# Side-chain swaps in a minibinder against lysozyme

The target is lysozyme: MTKTFNMSTLLSVLSRDEGRRLKPYLDTAGKTTIGVGRNLTDVGISEGECSLLLENDVMRSIMWLDRHLPWWRSLDAVRQRVIINMAFNMGRKLLTFANTLAAMQRGDYEAAANGMLASKWATQVGARAQRLASMMRTGAS

The starting minibinder is: MSQDEEEKEFLDFFRNLVAYMKGEKKKDPENAENYKKQVRKSYRIVKRNIVDEEKRKELERILKEFLQ

Folding the sequences together gives this model.
């Protein structure tokens, strides 16, 4: 008989006692909290947790692209990274880029890059839009 | 979107990704290990987002079939 606690039992009990909440809430001390009692305000997330979140969020962007812009997989690897980056950044708002997306789809990468730079998004993200537009125009990173 | 609906989207995505990668592996068999590596990485990420046991079993079945 082991004297040490059972990890699986402990995790189950803590999940029950703390609750499991997938959206942020304020605790009684005004701290932003999430999950099973995780204090985001004072503790935040770890580097490992950050990497997991990034992987999940990139995967969701790719899933979204497959559903809404399935031609994206026909782009070369560099331009695939551009459209994933844009989807990650703006989500559904990417669909408002109708002429720019049409240009990408037909391979008119000069027109696509110009459309990216002419957008309100480009003003909002600055240097990021400049780098992505250059990658779109040239196919080189 | 409900948790069940999101998990179905992850599973459907993995099915479609594997079908796509089967085609790429056929066209480029010299890079078969690279395609397997990409599918394994995607599997880990997708599985992390699915808690339903039947969906997780189906995910594993799809992976094993691709890796044969």
């Amino acid at each position: 008989m082991t004297k040490t606690f059972n990890m699986s039992t402990l995790l189950s009990v803590l999940s029950r006692d703390e609750g499991r909440r997938l959206k942020p809430y304020l605790d009684t001390a005004g701290k932003t909290t999430i999950g099973v009692g995780r204090n985001l305000t004072d503790v935040g997330i770890s580097e490992g947790e950050c990497s997991l979140l990034l992987e999940n969020d990139v995967m969701r962007s790719i899933m979204w692209l497959d559903r809404h812009l399935p031609w994206w997989r026909s782009l070369d690897a560099v331009r695939q990274r551009v459209i994933i980056n844009m989807a990650f950044n703006m989500g559904r708002k990417l669909l408002t880029f109708a002429n720019t997306l049409a240009a990408m789809q037909r391979g008119d990468y000069e027109a696509a890059a110009n459309g990216m730079l002419a957008s309100k998004w480009a003003t909002q993200v600055g240097a990021r839009a400049q780098r992505l537009a250059s990658m779109m125009r040239t196919g080189a990173s | 979107m409900s948790q069940d609906e999101e998990e179905k989207e992850f599973l459907d995505f993995f099915r479609n990704l594997v079908a796509y990668m089967k085609g790429e592996k056929k066209k480029d068999p010299e890079n078969a290990e690279n395609y397997k590596k990409q599918v394994r990485k995607s599997y880990r990420i997708v599985k992390r987002n699915i808690v339903d046991e039947e969906k997780r079993k189906e995910l594993e079945r799809i992976l094993k079939e691709f890796l044969q």

All structures and binding outcomes here are computed predictions, and none has been measured in an experiment.

## Design 1

On the binder's second helix, Lys41 has no lasting partner, while Ile45 rests against target Glu55 and Met59. Would Lys41→Trp with Ile45→Val count as an affinity-maturing change?

Yes, predicted affinity rises, and this design becomes the running best. Trp41 and Val45 both lie against target Glu55 and Met59, though binder Asn49 loses a hydrogen bond to target Arg60. The broad indole plausibly buries more of the methionine, but the two swaps share the credit.

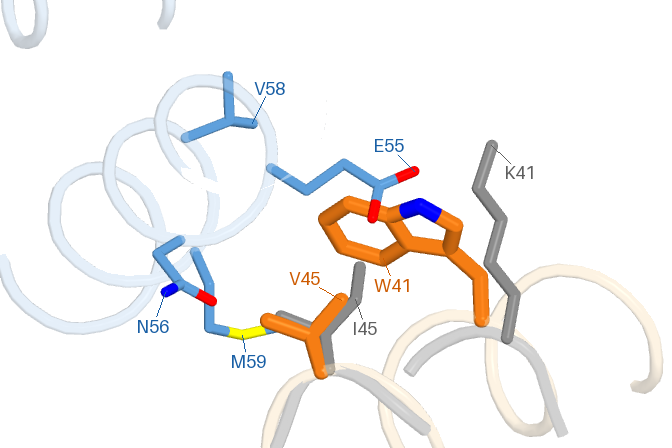
Lys41→Trp and Ile45→Val are shown with old side chains gray, new ones orange, and target Glu55, Asn56, Val58 and Met59 blue. Throughout, dashed lines are the polar contacts of just the one model drawn; only those that persist from model to model count as bonds in the text.

## Design 2

Binder Trp41 and Val45 now cover target Glu55 and Met59. Is Trp41→Arg with Val45→Met an upgrade or a downgrade for binding?

A large predicted downgrade, so both swaps are discarded. Met45 keeps valine's partners. Arg41 forms a salt bridge with target Glu55, but binder Arg44 loses its own, so aromatic packing seems to be surrendered for no extra charge pairing.

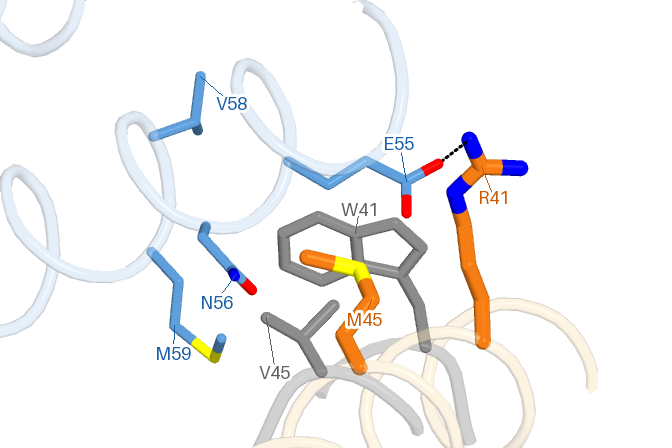
Trp41→Arg and Val45→Met appear beside target Glu55 and Met59.

## Design 3

On the binder's first helix, Phe13 nestles against target Met59, Ile62 and Met63, and Met21 grazes target Arg73. Gln38, on the second, is unengaged. What do Phe13→Tyr, Met21→Leu and Gln38→Phe do to binding?

Predicted binding weakens, and design 1 stays the running best. Tyr13 hydrogen-bonds to target Asp66 and Arg73, Phe38 takes over target Ile62, and Leu21 loses touch. These reasonable-looking contacts do not explain the decline.

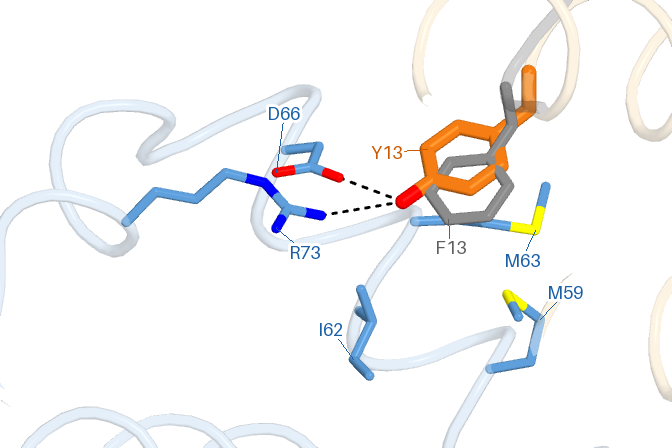
Phe13→Tyr is shown among target Met59, Ile62, Met63, Asp66 and Arg73.

## Design 4

Binder Phe13 again starts on target Met59, Ile62 and Met63, while Gln38 and the loop residue Val51 have no regular partners. Do Phe13→Tyr, Gln38→Phe and Val51→Leu leave affinity intact?

No, predicted affinity drops steeply, and the swaps are dropped. Tyr13 repeats its hydrogen bonds, while Phe38 and Leu51 do not engage the target. The contacts again offer no cause, and the swaps at 13 and 38 remain entangled.

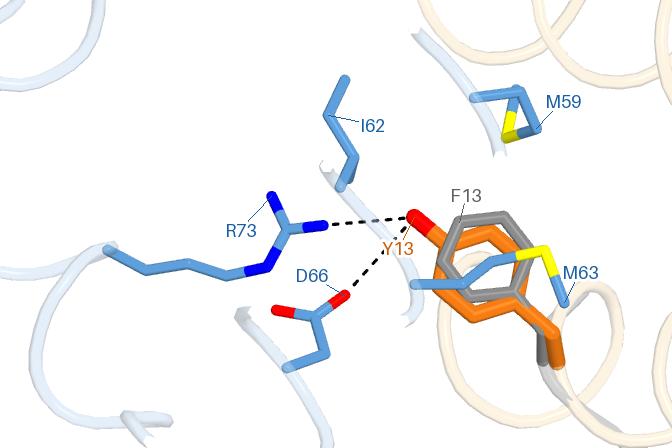
Phe13→Tyr appears with target Met63, Asp66 and Arg73.

## Design 5

Binder Phe13 covers the target's methionine patch, and Leu17 brushes target Arg73. Binder Arg48 leans on target Leu52 and pairs with target Glu55. Would Phe13→Leu, Leu17→Pro and Arg48→His mature affinity?

No, expected affinity erodes badly, so design 1 stands. The binder cannot be placed reliably, leaving no contacts to interpret. Proline may disrupt the first helix, and histidine lacks arginine's reach and dependable charge.

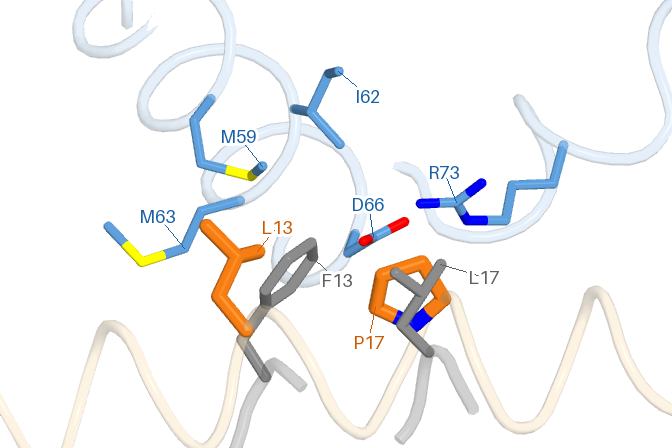
Phe13→Leu and Leu17→Pro are drawn with target Met59, Met63 and Arg73.

## Design 6

Glu9, on the binder's first helix, skims target Met63 and Arg67. On the second, Ser42 grazes target Met59, and Arg44 pairs with target Glu55. Is the Glu9→Arg, Ser42→Asn, Arg44→Lys variant an upgrade or a downgrade?

A severe downgrade in modelled binding, and it is set aside. Lys44 preserves the salt bridge and Asn42 meets target Met59, but Arg9 brings positive charge close to target Arg67. Repulsion is a likely contributor.

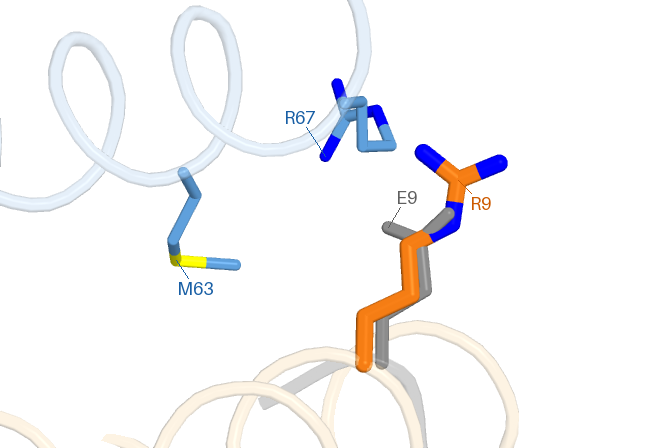
Glu9→Arg is shown near target Met63 and Arg67.

## Design 7

Binder Glu9 lightly contacts target Met63 and Arg67, Tyr20 lies against target Arg73, and Asn49 hydrogen-bonds to target Asn56. What consequence do Glu9→Asp, Tyr20→Asp and Asn49→Leu have?

Computed binding becomes much weaker, so none is kept. Asp9 only skims target Met63, and Asp20 scarcely reaches target Arg73. Leu49 touches target Asn56, but its side chain cannot hydrogen-bond. Losing that bond and the tyrosine ring could both matter.

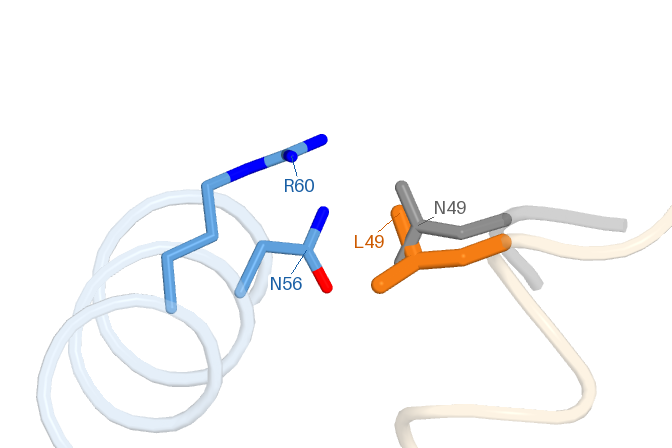
Asn49→Leu appears beside target Asn56 and Arg60.

## Design 8

Along the binder's first helix, Glu6 forms a salt bridge with target Arg60, Glu9 skims target Met63 and Arg67, and Leu17 brushes target Arg73. Does affinity survive Glu6→Ala, Glu9→Asp and Leu17→Ala intact?

No, predicted affinity falls, and design 1 holds. Asp9 pairs with target Arg67 and Ala17 keeps a glancing contact, but Ala6 disengages. The new salt bridge may not repay the lost one.

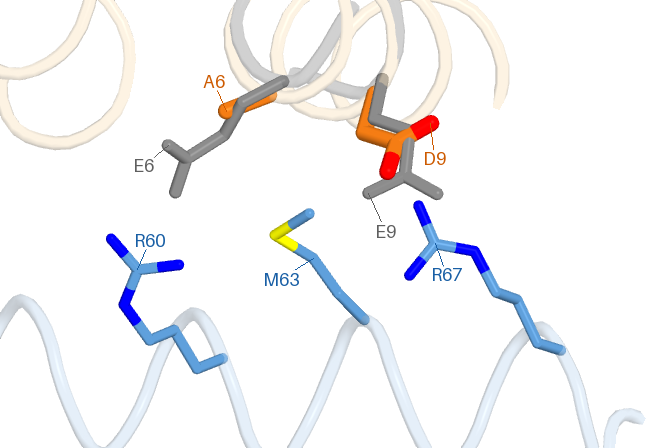
Glu6→Ala and Glu9→Asp are shown with target Arg60, Met63 and Arg67.

## Design 9

On the binder's second helix, Asn34 has no settled partner, while Trp41 and Val45 cover target Glu55 and Met59. Would Asn34→Asp, Trp41→Lys and Val45→Ile be affinity-maturing?

No, predicted affinity erodes, and the running best is unchanged. Ile45 keeps both partners, but neither Asp34 nor Lys41 engages. This essentially undoes design 1, supporting the Trp41 and Val45 pairing without separating their contributions.

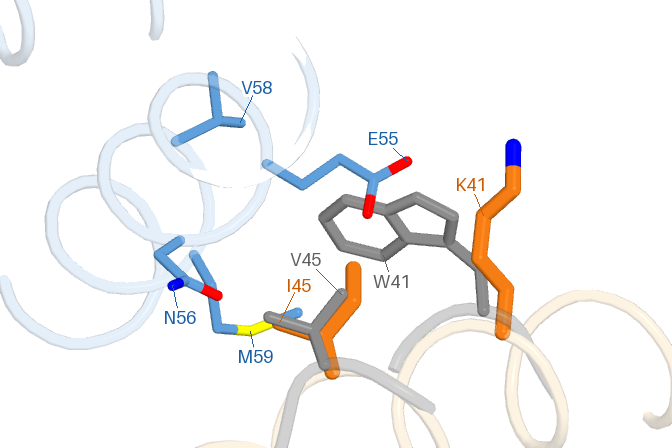
Trp41→Lys and Val45→Ile appear with target Glu55 and Met59.

## Design 10

Binder Phe13 and Trp41 both contact target Met59 and its neighbors, and Asn49 bonds to target Asn56. Do Phe13→His, Trp41→Ala and Asn49→Phe make an upgrade or a downgrade?

A major downgrade in predicted binding, so they are discarded. His13 touches target Met63 and hydrogen-bonds to target Asp66, but leaves Met59 and Ile62. Ala41 falls out of contact, and Phe49 trades a hydrogen bond for packing against target Asn56 and Arg60. Poorer coverage of the hydrophobic patch probably contributes.

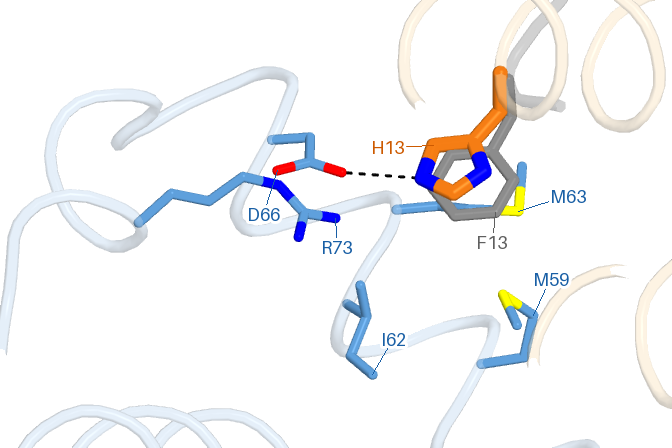
Phe13→His is drawn among target Met59, Ile62, Met63 and Asp66.

## Design 11

Binder Phe13 sits on target Met59, Ile62 and Met63, while Ser42 just reaches that same Met59. How do Phe13→Glu and Ser42→Val affect binding?

It is predicted to weaken, leaving design 1 ahead. Val42 settles against target Met59, but binder Trp41 loses that contact. Glu13 gains a salt bridge to target Arg73 while crowding the negative target Asp66. An acid seems poorly suited to a hydrophobic site bordered by another acid.

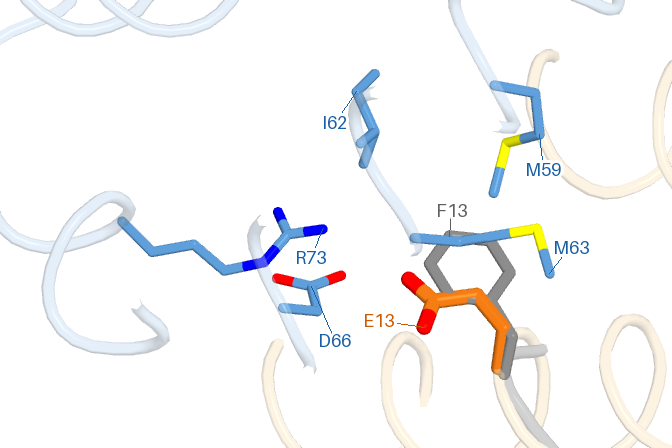
Phe13→Glu appears with target Met59, Met63, Asp66 and Arg73.

## Design 12

Binder Phe13 and Val45 share target Met59, and Arg48 holds target Leu52 and Glu55. Do Phe13→Gln, Val45→Ser and Arg48→Ala preserve affinity?

No, computed affinity plunges, and nothing carries forward. No trustworthy bound arrangement emerges. Making two hydrophobic positions polar while removing a salt bridge presumably strips away too much support at once.

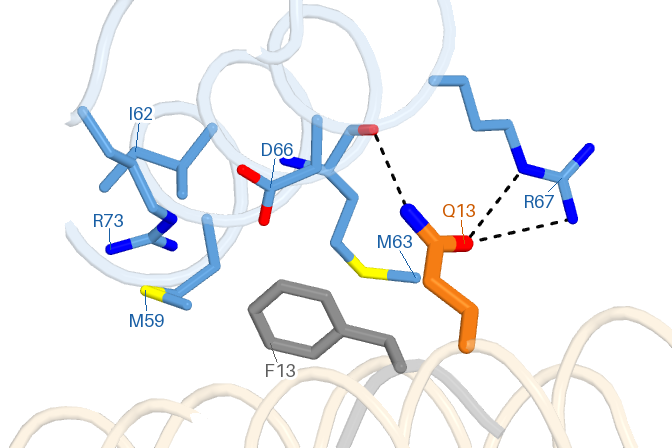
Phe13→Gln is shown with target Met59, Ile62 and Met63.

## Design 13

Binder Phe13 spans target Met59, Ile62 and Met63, Tyr20 rests on target Arg73, and Val46 grazes target Met59. Would Phe13→Val, Tyr20→Glu and Val46→Leu mature affinity?

No, modelled affinity erodes sharply, and design 1 remains. Glu20 pairs with target Arg73 and hydrogen-bonds to target Gln80, while Leu46 presses on target Met59. Val13, however, retains only target Met63. The added contacts apparently cannot replace two aromatic rings.

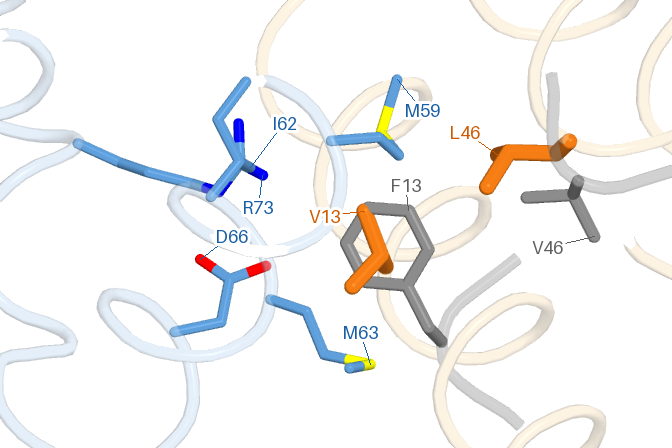
Phe13→Val and Val46→Leu appear beside target Met59, Ile62 and Met63.

## Design 14

Binder Glu9 skims target Met63 and Arg67, and Met21 brushes target Arg73. Is Glu9→Lys with Met21→Ile an upgrade or a downgrade?

A predicted downgrade, so neither is kept. Ile21 loses touch, and Lys9 places positive charge beside target Arg67. The echo of design 6 suggests that even a lightly engaged position can hurt when its charge matches its neighbor's.

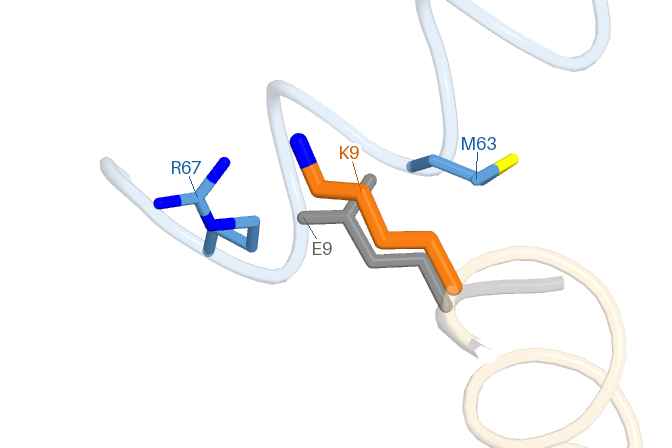
Glu9→Lys is drawn near target Met63 and Arg67.

## Design 15

Binder Phe13 contacts target Met59, Ile62 and Met63. Glu24, further along the first helix, is unengaged, and Val46, on the second, grazes target Met59. What do Phe13→Tyr, Glu24→Met and Val46→Ile do to binding?

Predicted binding strengthens, making this the running best. Tyr13 lies against target Met63 and Asp66, hydrogen-bonding to the latter. Ile46 covers target Met59, perhaps compensating as the ring leaves it, while Met24 finds no partner. Binder Gln38 gains a hydrogen bond to target Arg73. Phe38 could not offer that in designs 3 and 4, which may partly explain why the same tyrosine fares differently here.

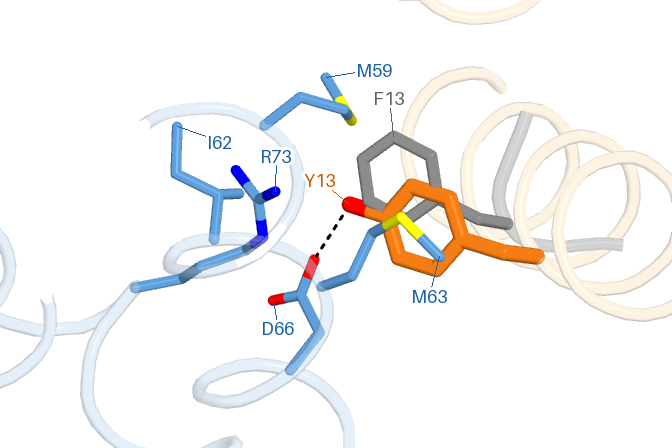
Phe13→Tyr is shown beside target Met59, Met63, Asp66 and Arg73.

## Design 16

Binder Glu6 pairs with target Arg60, Tyr13 engages target Met63 and Asp66, and Val45 meets target Glu55 and Met59. Do Glu6→Met, Tyr13→Trp and Val45→Leu leave affinity intact?

No, expected affinity drops, and design 15 holds. Trp13 and Leu45 keep the same partners, but Met6 disengages. Binder Arg48 also loses its salt bridge to target Glu55, and Asn49 its bond to target Asn56. These polar losses probably contribute, perhaps partly because bulkier side chains shift the fit.

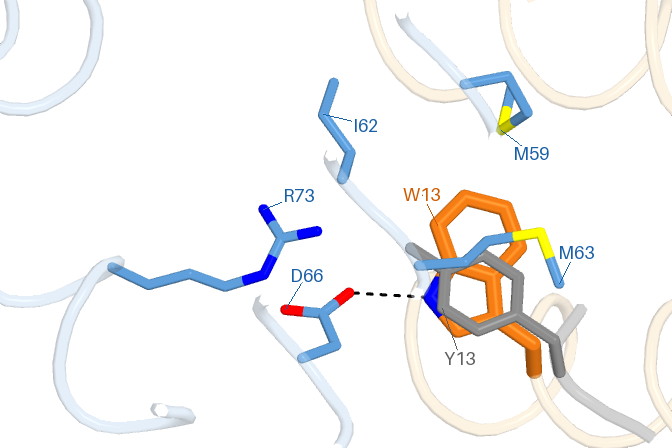
Tyr13→Trp appears with target Met63 and Asp66.

## Design 17

Phe10, on the binder's first helix, leans on target Arg60 and Met63. Neither the binder's terminal Met1 nor its second-helix Lys36 has a lasting partner. Would Met1→Gln, Phe10→Tyr and Lys36→Ile be affinity-maturing?

Yes, predicted affinity improves, and all three join the running best. Tyr10 keeps only target Met63, while Gln1 and Ile36 remain unengaged. The contacts do not account for the gain, which might arise within the binder itself.

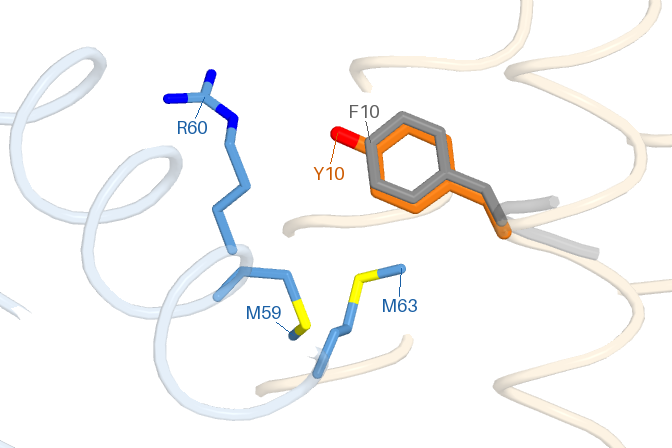
Phe10→Tyr is drawn with target Met59, Arg60 and Met63.

## Design 18

Binder Trp41 now spreads over target Glu55, Val58 and Met59, and Asn49 hydrogen-bonds to target Asn56. Is Trp41→Pro with Asn49→Leu an upgrade or a downgrade?

A large downgrade in computed binding, so both are discarded. Neither new residue holds the target. Binder Ile46 also leaves target Met59, and Tyr13 loses a hydrogen bond to target Arg73. Beyond removing the indole, proline may distort the second helix.

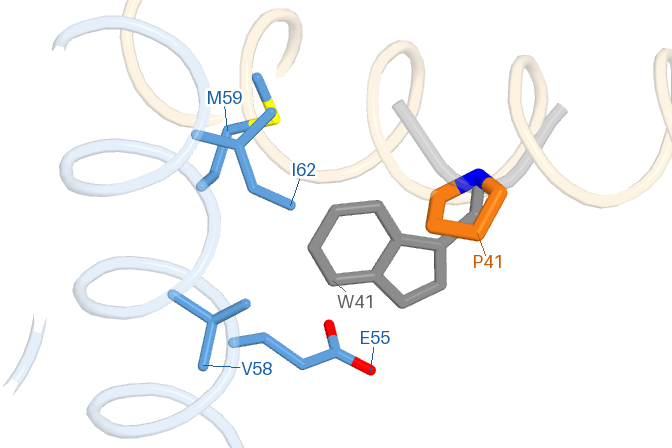
Trp41→Pro appears beside target Glu55, Val58, Met59 and Ile62.

## The final design

Design 17 is the overall best, with predicted binding far better than the start. It carries Lys41→Trp and Ile45→Val from design 1, Phe13→Tyr, Glu24→Met and Val46→Ile from design 15, and its own Met1→Gln, Phe10→Tyr and Lys36→Ile.

Its sequence is: QSQDEEEKEYLDYFRNLVAYMKGMKKKDPENAENYIKQVRWSYRVIKRNIVDEEKRKELERILKEFLQ

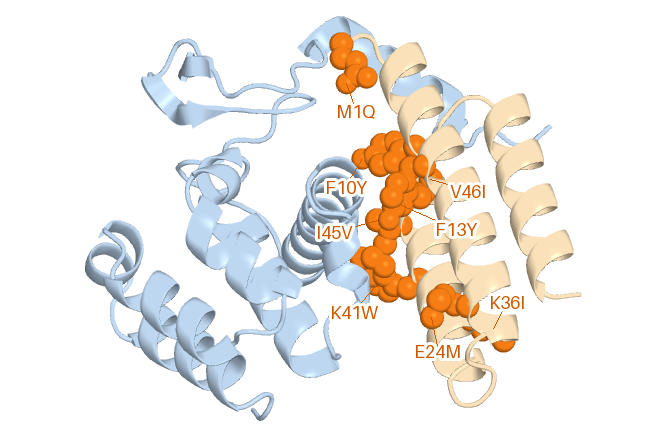
The final complex shows lysozyme in pale blue and the binder in pale orange, with side chains that differ from the start as orange spheres.

## What this target wants from a binder

The predictions favor hydrophobic cover over target Met59 and Met63. On the binder, that means aromatic rings at 10 and 13, tryptophan at 41, and branched side chains such as Val45 and Ile46. Tyr13 adds hydrogen bonds to target Asp66 and Arg73, although its success appears to depend on its companions.

Around that center, they favor complementary partners: binder Glu6 and Glu9 facing target Arg60 and Arg67, binder Arg44 and Arg48 facing target Glu55, binder Asn49 bonding to target Asn56, and binder Tyr20 and Gln38 meeting target Arg73.

They disfavor positive charge at binder position 9, small or nonaromatic residues at 13, acids at 20, hydrophobic replacements at 49, loss of Trp41 or Arg48, and proline inside either helix. Because every design combines swaps, each single-position preference remains an inference.